# Fitting a helical minibinder to an FkbM methyltransferase

The target is a methyltransferase FkbM domain-containing protein. Its site is built largely from loops, with contributions from strands and helices, and mixes acidic side chains with aromatic rings.

Target sequence: MSLDFENIFHKYQLKIQGIIHIGAHYGQEYEIYQNYQIPNLVFFEPLSHNFEILQGHVGNTTSNTRLFQKALGNDNKKIKMYVERANKGMSSSILKPNKHLEQYPQIVFDSEEIVDMVRLDDILEDKENYNFIVIDVQGYELEVFKGSQETLKTIDYIITEVNREELYENCARVEQLDEFLGEFDFKRVETNWEGETWGDAFYLKGNL

Starting binder, 68 residues in three helices: DLFREEFLEMLEYLEENGIIDELTEDEKRILESILEEFEKNGKKDIIEAFRRMRKFVRHVLARLRNER

Predicted complex (target, then binder):
């Protein structure tokens, strides 16, 4: 049910100068990007456990592949992130609730991590090398775009998670993303919904 | 390997915490679709199923939290 990079690449005949991958997690898309010989890649992942796996997967920063252990947003500051701990397996699963409170499953965050939040416009110096944003930051997408306004001027393609409803604080609805990105001449040309409430969308600069 | 193992741990989490019984009909259909993709057992299929399962778990838990 997701938008597939390969499908989008061929359907829209993408001409990719570089990909900015925001919320890269383990870098699971890296091999696909390499298979398409994408000349410039930059990955952002703020959490140290995820970043270690990403770095082991992708390798260290080189001239054409960069890794940043940063959260992106519309501010430059240190923030505290509450880390979901996998039950014993280092997965993204939620810890079991206390048996006295077992009526209500909860997301339990066993640990915290202080991460650096930066604006994309402030950290990315070679903006002209990238024309494609792929983003999955679990509902924080609008705030990332607000910190990316200069970068968005040279972006041709965006794949982003979208939501019909505000499930949690700062989770923008798809209409809010459409409105904001529309100011930069993006139009949503593909949307694949998982059921009724969330999905992935592809935005293309409007003169194409 | 990593993605297969973490996929299975997320599924086990859903089962062990009774979350399967709290899914909406739409969510049940979504989970079935994710499981069908996982069962194709190709490398690309496993990675995509993993990505979808992470989003699924996140959204289901957010819904349940908001209803409580």
């Amino acid at each position: 049910m997701s938008l597939d990079f390969e499908n989008i690449f061929h359907k829209y005949q993408l001409k990719i100068q570089g990909i900015i991958h925001i919320g890269a997690h383990y870098g699971q898309e890296y091999e696909i990007y390499q298979n398409y010989q994408i000349p410039n890649l930059v990955f952002f992942e703020p959490l140290s456990h995820n970043f270690e796996i990403l770095q082991g997967h992708v390798g260290n920063t080189t001239s054409n592949t960069r890794l940043f252990q940063k959260a992106l947003g519309n501010d430059n500051k240190k923030i505290k992130m509450y880390v979901e701990r996998a039950n014993k397996g280092m997965s993204s699963s939620i810890l079991k609730p206390n048996k006295h409170l077992e009526q209500y499953p909860q997301i339990v965050f066993d640990s915290e991590e202080i991460v650096d939040m930066v604006r994309l416009d402030d950290i990315l110096e070679d903006k002209e090398n990238y024309n494609f944003i792929v983003i999955d930051v679990q509902g924080y997408e609008l705030e990332v775009f607000k910190g990316s306004q200069e970068t968005l001027k040279t972006i041709d393609y965006i794949i982003t998670e979208v939501n019909r409803e505000e499930l949690y604080e700062n989770c923008a609805r798809v209409e809010q993303l459409d409105e904001f990105l529309g100011e930069f001449d993006f139009k949503r040309v593909e949307t694949n919904w998982e059921g009724e409430t969330w999905g992935d969308a592809f935005y293309l600069k409007g003169n194409l | 390997d990593l993605f297969r193992e973490e996929f299975l741990e997320m599924l086990e989490y859903l089962e062990e915490n009774g979350i399967i019984d709290e899914l909406t009909e739409d969510e049940k259909r979504i989970l079935e679709s994710i499981l069908e993709e996982f069962e194709k057992n190709g490398k690309k299929d496993i990675i995509e199923a993993f990505r979808r399962m992470r989003k699924f778990v996140r959204h289901v838990l957010a819904r349940l939290r908001n209803e409580r």

Each candidate adds mutations to the running best, initially this starting binder. All structures and binding effects are computed rather than measured, and could be mistaken.

## Around the target's His25 and Tyr26

Does E22F/R52L/R54L make the binder hold the target more tightly or more loosely?

Result: Neither; it is predicted to bind about as well. Binder Leu52 gives up arginine's salt bridge to target Glu194, Leu54 still rests against target His25, and Phe22 finds no lasting partner. The bridge may be dispensable, though contacts also change elsewhere. The starting design stays.

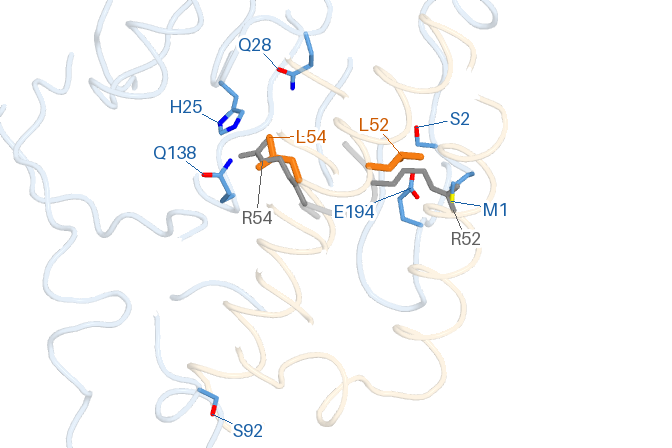
R52L and R54L near target Glu194 and His25, with old side chains gray, new ones orange and target residues blue. In every panel, a dashed line is a polar contact in that particular model; the text counts only contacts that most of the models share.

Does E6Y/E9Y/R54L make the binder stick better?

Result: No, predicted binding is worse. Binder Tyr6 keeps the contact with target Tyr26 and adds Ile53, Tyr9 reaches target Ala86, and Leu54 stays on target His25. The binder also shifts, perhaps to accommodate the rings, so added contacts need not mean a better fit.

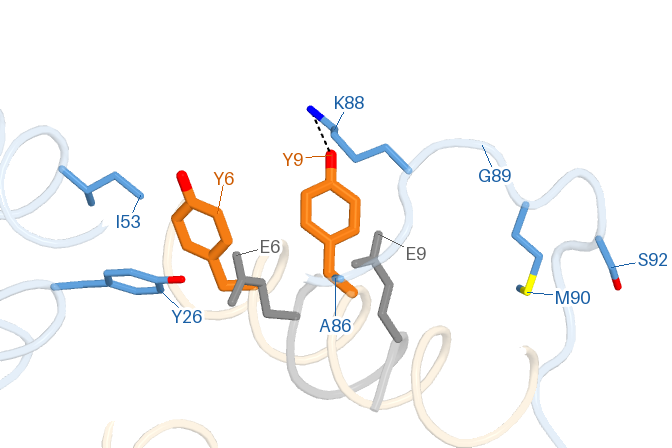
E6Y and E9Y beside target Tyr26, Ile53 and Ala86.

Does E16D/R54T do anything to binding at all?

Result: Not really, the prediction is neutral. Binder position 16 has no steady contact either way, and the shorter Thr54 only grazes target His25. The binder shifts and its Arg58 loses a salt bridge to target Glu161, apparently at little cost.

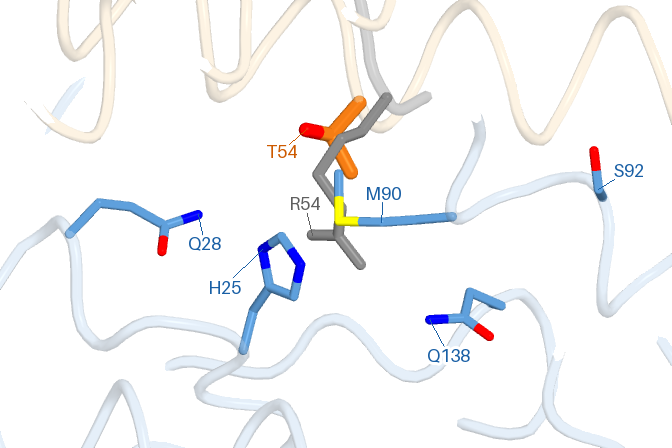
R54T near target His25 and Gln28.

## The target's Trp198 and the acidic surface

Would I30V disrupt binding?

Result: No, it enhances predicted binding and becomes the running best. One carbon smaller than isoleucine, binder Val30 keeps target Glu194 and Trp198 but leaves Gly195, while binder His59 loses a hydrogen bond to target Glu161. Valine may fit more comfortably, but the contacts alone do not explain the gain.

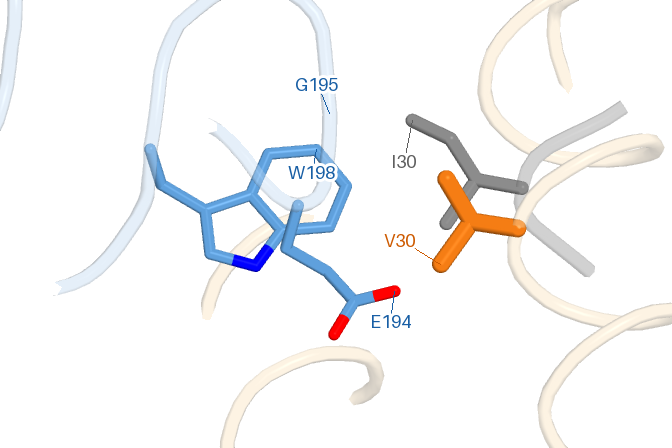
I30V beside target Glu194, Gly195 and Trp198.

Judge the K43A candidate: does binding drop?

Result: No, it holds steady in the prediction. Neither lysine nor alanine at binder position 43 engages the target, which fits that outcome, although binder Ile19 newly meets target Ile107. The mutation is not kept.

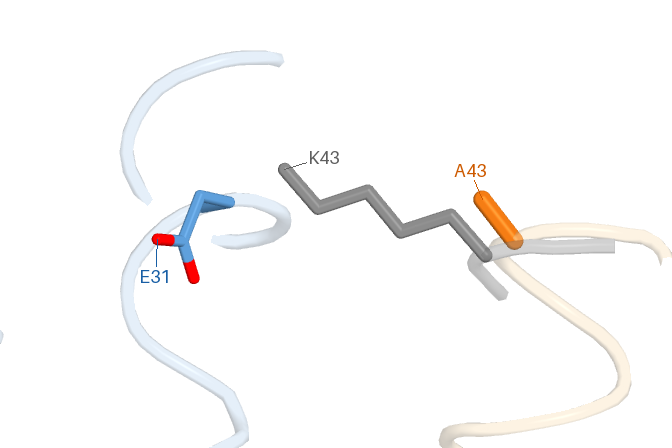
K43A with target Glu31.

Does the D26M/K55Q/L64Y candidate bind more tightly or more loosely than the running best?

Result: Far more loosely, by prediction. Binder Met26 loses aspartate's hydrogen bond to the target's Glu196 backbone. Gln55 trades a salt bridge with target Asp200 for contact with Trp198, and position 64 moves from target Tyr104 to Pro105. The lost polar links are plausible causes, but neither is tested alone.

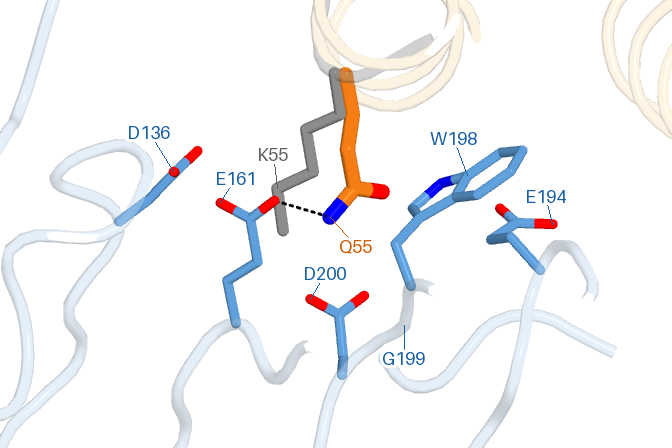
K55Q near target Asp200 and Trp198.

Does R51K/R68Q help the binder stick?

Result: Yes, it improves predicted binding, and both mutations join I30V in the running best. Where binder Arg51 simply lies against target Glu29, Lys51 forms a salt bridge with it and also touches Gln28. Binder Gln68 drops a faint contact with target Tyr104. Better charge pairing may explain the gain, though either mutation could contribute.

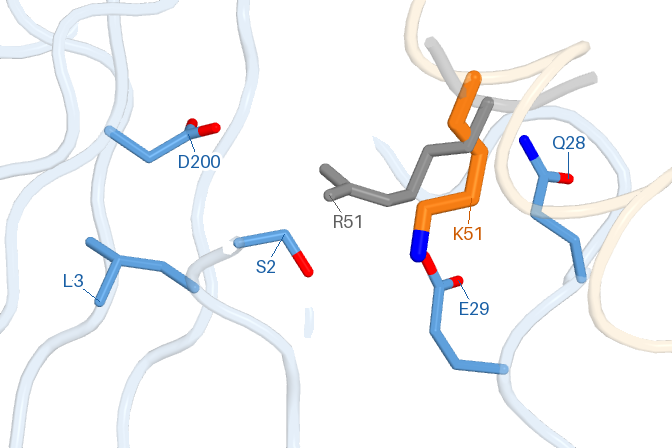
R51K beside target Gln28 and Glu29.

Does K55R/L61I have any effect on binding?

Result: Not really, modelled binding is similar, and the running best stands. Binder Arg55 swaps the salt bridge with target Asp200 for one with Glu161 and adds hydrogen bonds nearby. Ile61 settles against target Ile107. Keeping a positive charge here may let one acidic partner replace another.

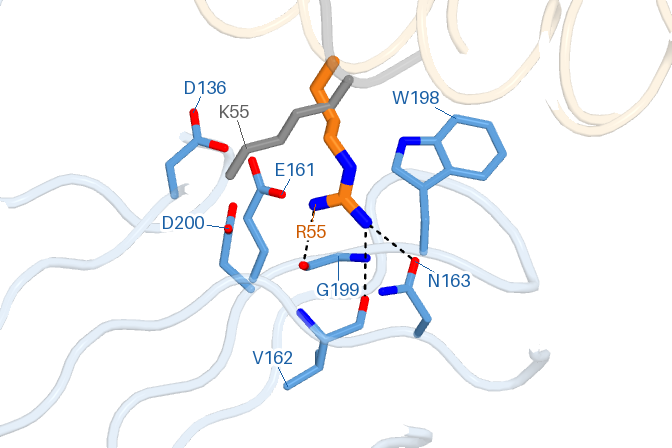
K55R among target Glu161, Asn163, Trp198 and Asp200.

## From the target's Ala86 loop to Glu194

Would E12R/Y13F/R58G disrupt binding?

Result: No, predicted binding looks undisturbed, though the candidate is not adopted. Binder Arg12 makes no stable contact, and position 13 moves from target Ile107 to Ala86. Gly58 abandons salt bridges to target Asp136 and Glu161. Those may matter less than they appear to, or the other changes may compensate.

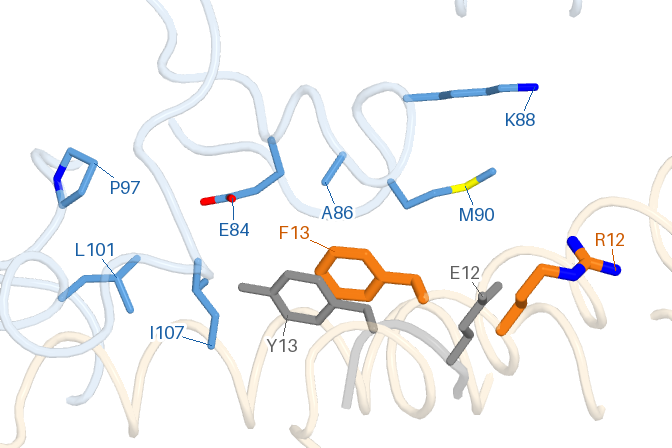
Y13F and E12R with target Glu84, Ala86 and Ile107.

Consider V30K/V57W/A62V: does binding drop?

Result: Yes, computed binding drops sharply. Binder Lys30 gains a salt bridge to target Glu194 but leaves Trp198, while Trp57 reaches target Glu84 and Val62 stays on target Tyr168. Binder Phe56 also loses target Trp198, and Asp26 its hydrogen bond to the target backbone. Added charge or bulk may unseat this patch.

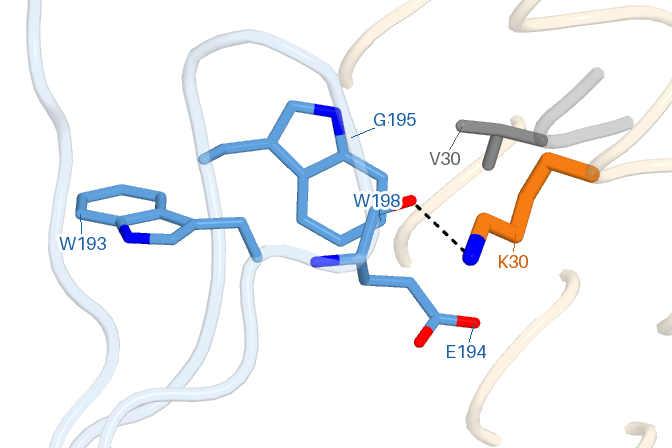
V30K near target Glu194 and Trp198.

Is binding tighter or looser with E6W/K44L/Q68Y?

Result: Looser, according to the prediction. Binder Trp6 lies on target Met90, giving up glutamate's hydrogen bond to Tyr26. Leu44 cannot keep lysine's salt bridge to the target's own Glu6. Binder Tyr68 gains target Tyr104, but the new packing seemingly fails to repay the polar losses.

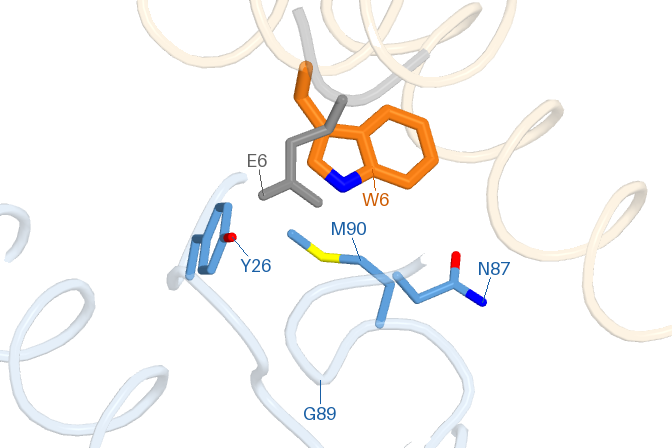
E6W near target Tyr26 and Met90.

## The target's Tyr104 loop and Tyr26 patch

Does F3Y/E22L/R65A make the binder stick better?

Result: Yes, predicted binding improves, and all three enter the running best. Binder Leu22 reaches target Tyr104, where glutamate had no partner. Ala65 sits against target Leu101, whereas arginine only brushed Pro97 and Asn98. Binder Tyr3 keeps target Gln28 but releases Tyr26. Nonpolar packing along the target's loop is a reasonable explanation, without singling out one mutation.

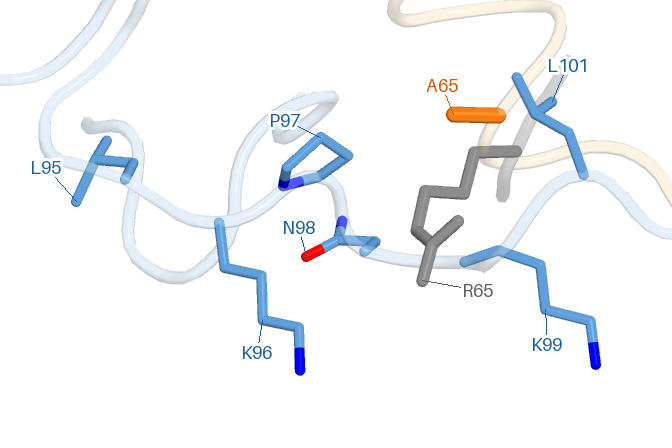
R65A near target Pro97, Asn98 and Leu101.

Does L2F/M10R/F50I change binding at all?

Result: Yes, it is predicted to weaken it. Binder Phe2 stays on target Tyr26, and Arg10 adds hydrogen bonds to target Asn87. Ile50 touches target Met90 instead of the His25, Tyr26 and Gln28 surface that phenylalanine covers. A flat ring may suit that surface better than a branched chain.

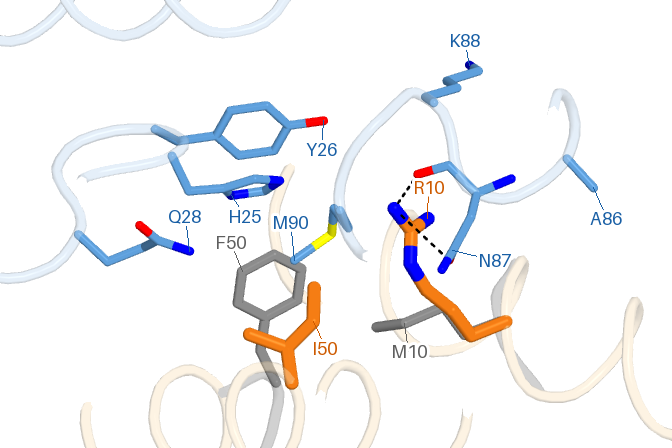
M10R and F50I with target His25, Tyr26, Asn87 and Met90.

Would D26M/R58Y/L61Q disrupt binding?

Result: Yes, modelled binding suffers. Binder Met26 again forfeits the hydrogen bond to target Glu196. Tyr58 keeps some packing but loses the bridges to target Asp136 and Glu161, while Gln61 hydrogen-bonds to target Glu84 and Ser91. Since an earlier candidate tolerates glycine at 58, the lost bridges alone are an unconvincing cause.

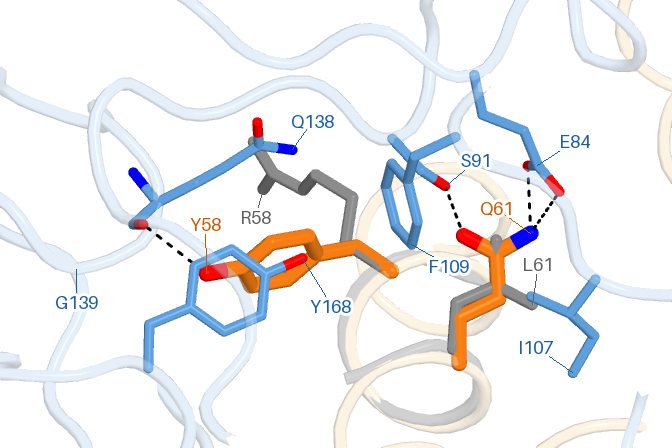
R58Y and L61Q among target Glu84, Ser91, Gln138 and Tyr168.

Judge L2I: does binding fall?

Result: No, it is expected to hold steady, and the running best is unchanged. Binder Ile2 retains target Tyr26 and adds Ile53, suggesting that either similarly sized nonpolar side chain serves.

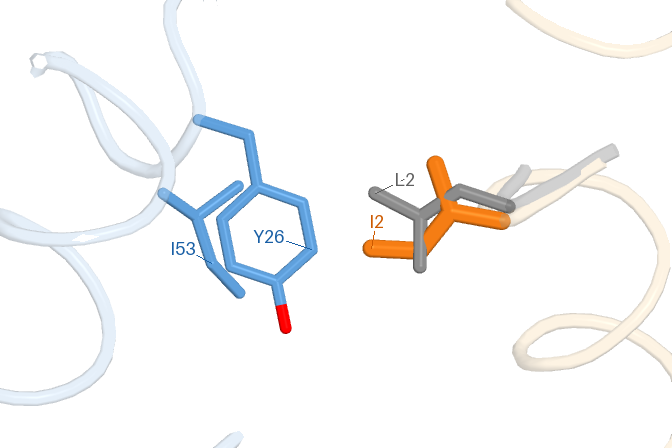
L2I beside target Tyr26 and Ile53.

Does the F50I/L61Q candidate bind more tightly or more loosely?

Result: More loosely, as modelled. Binder Ile50 has no lasting target contact, and Gln61 hydrogen-bonds to target Glu84 while staying on Ile107. The binder's first helix also loses polar links. Both mutations appear in earlier setbacks, but their separate effects remain unresolved.

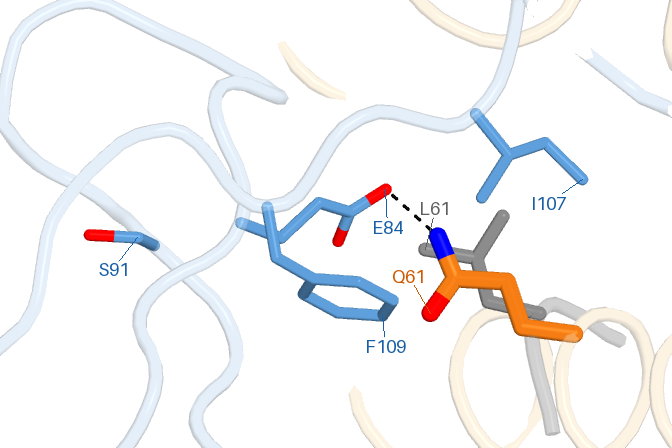
L61Q near target Glu84 and Ile107.

## What this target wants

The best design carries F3Y/E22L/I30V/R51K/R65A/R68Q. It is predicted to bind far better than the start, with a confidently modelled interface.

Final sequence: DLYREEFLEMLEYLEENGIIDLLTEDEKRVLESILEEFEKNGKKDIIEAFKRMRKFVRHVLARLANEQ

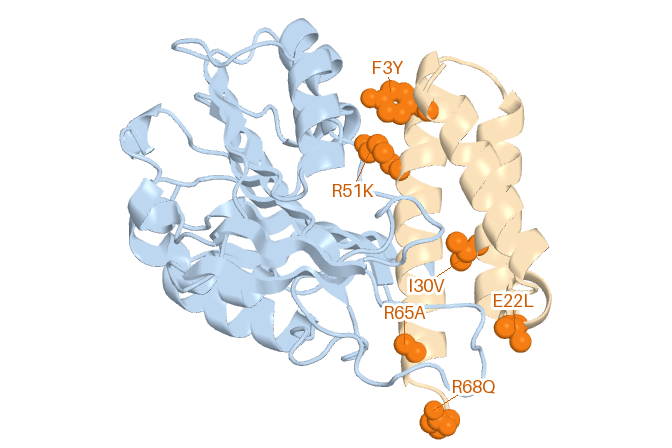
The final complex, with the target pale blue, the binder pale orange and mutated side chains as orange spheres.

The predictions favor compact nonpolar side chains at several binder positions. Val30 against target Trp198 is the only gain traced to a single mutation. Leu22 on target Tyr104 and Ala65 on target Leu101 arrive together with Tyr3. The results also suggest keeping aromatic Phe50 over target His25, Tyr26 and Gln28, with leucine or isoleucine at binder positions 2 and 61.

Among polar contacts, they favor positive binder residues at 44, 51 and 55, facing target Glu6, Glu29 and Asp200, and hydrogen bonds from binder Glu6 to target Tyr26 and binder Asp26 to the target's Glu196 backbone. Binder arginines 52, 54 and 58 appear more replaceable.

The changes they disfavor, all seen in combinations, include large rings at binder position 6, methionine at 26, lysine at 30 alongside tryptophan at 57, isoleucine at 50, and glutamine at 55 or 61. Across these candidates, extra contacts alone are a poor guide to predicted binding.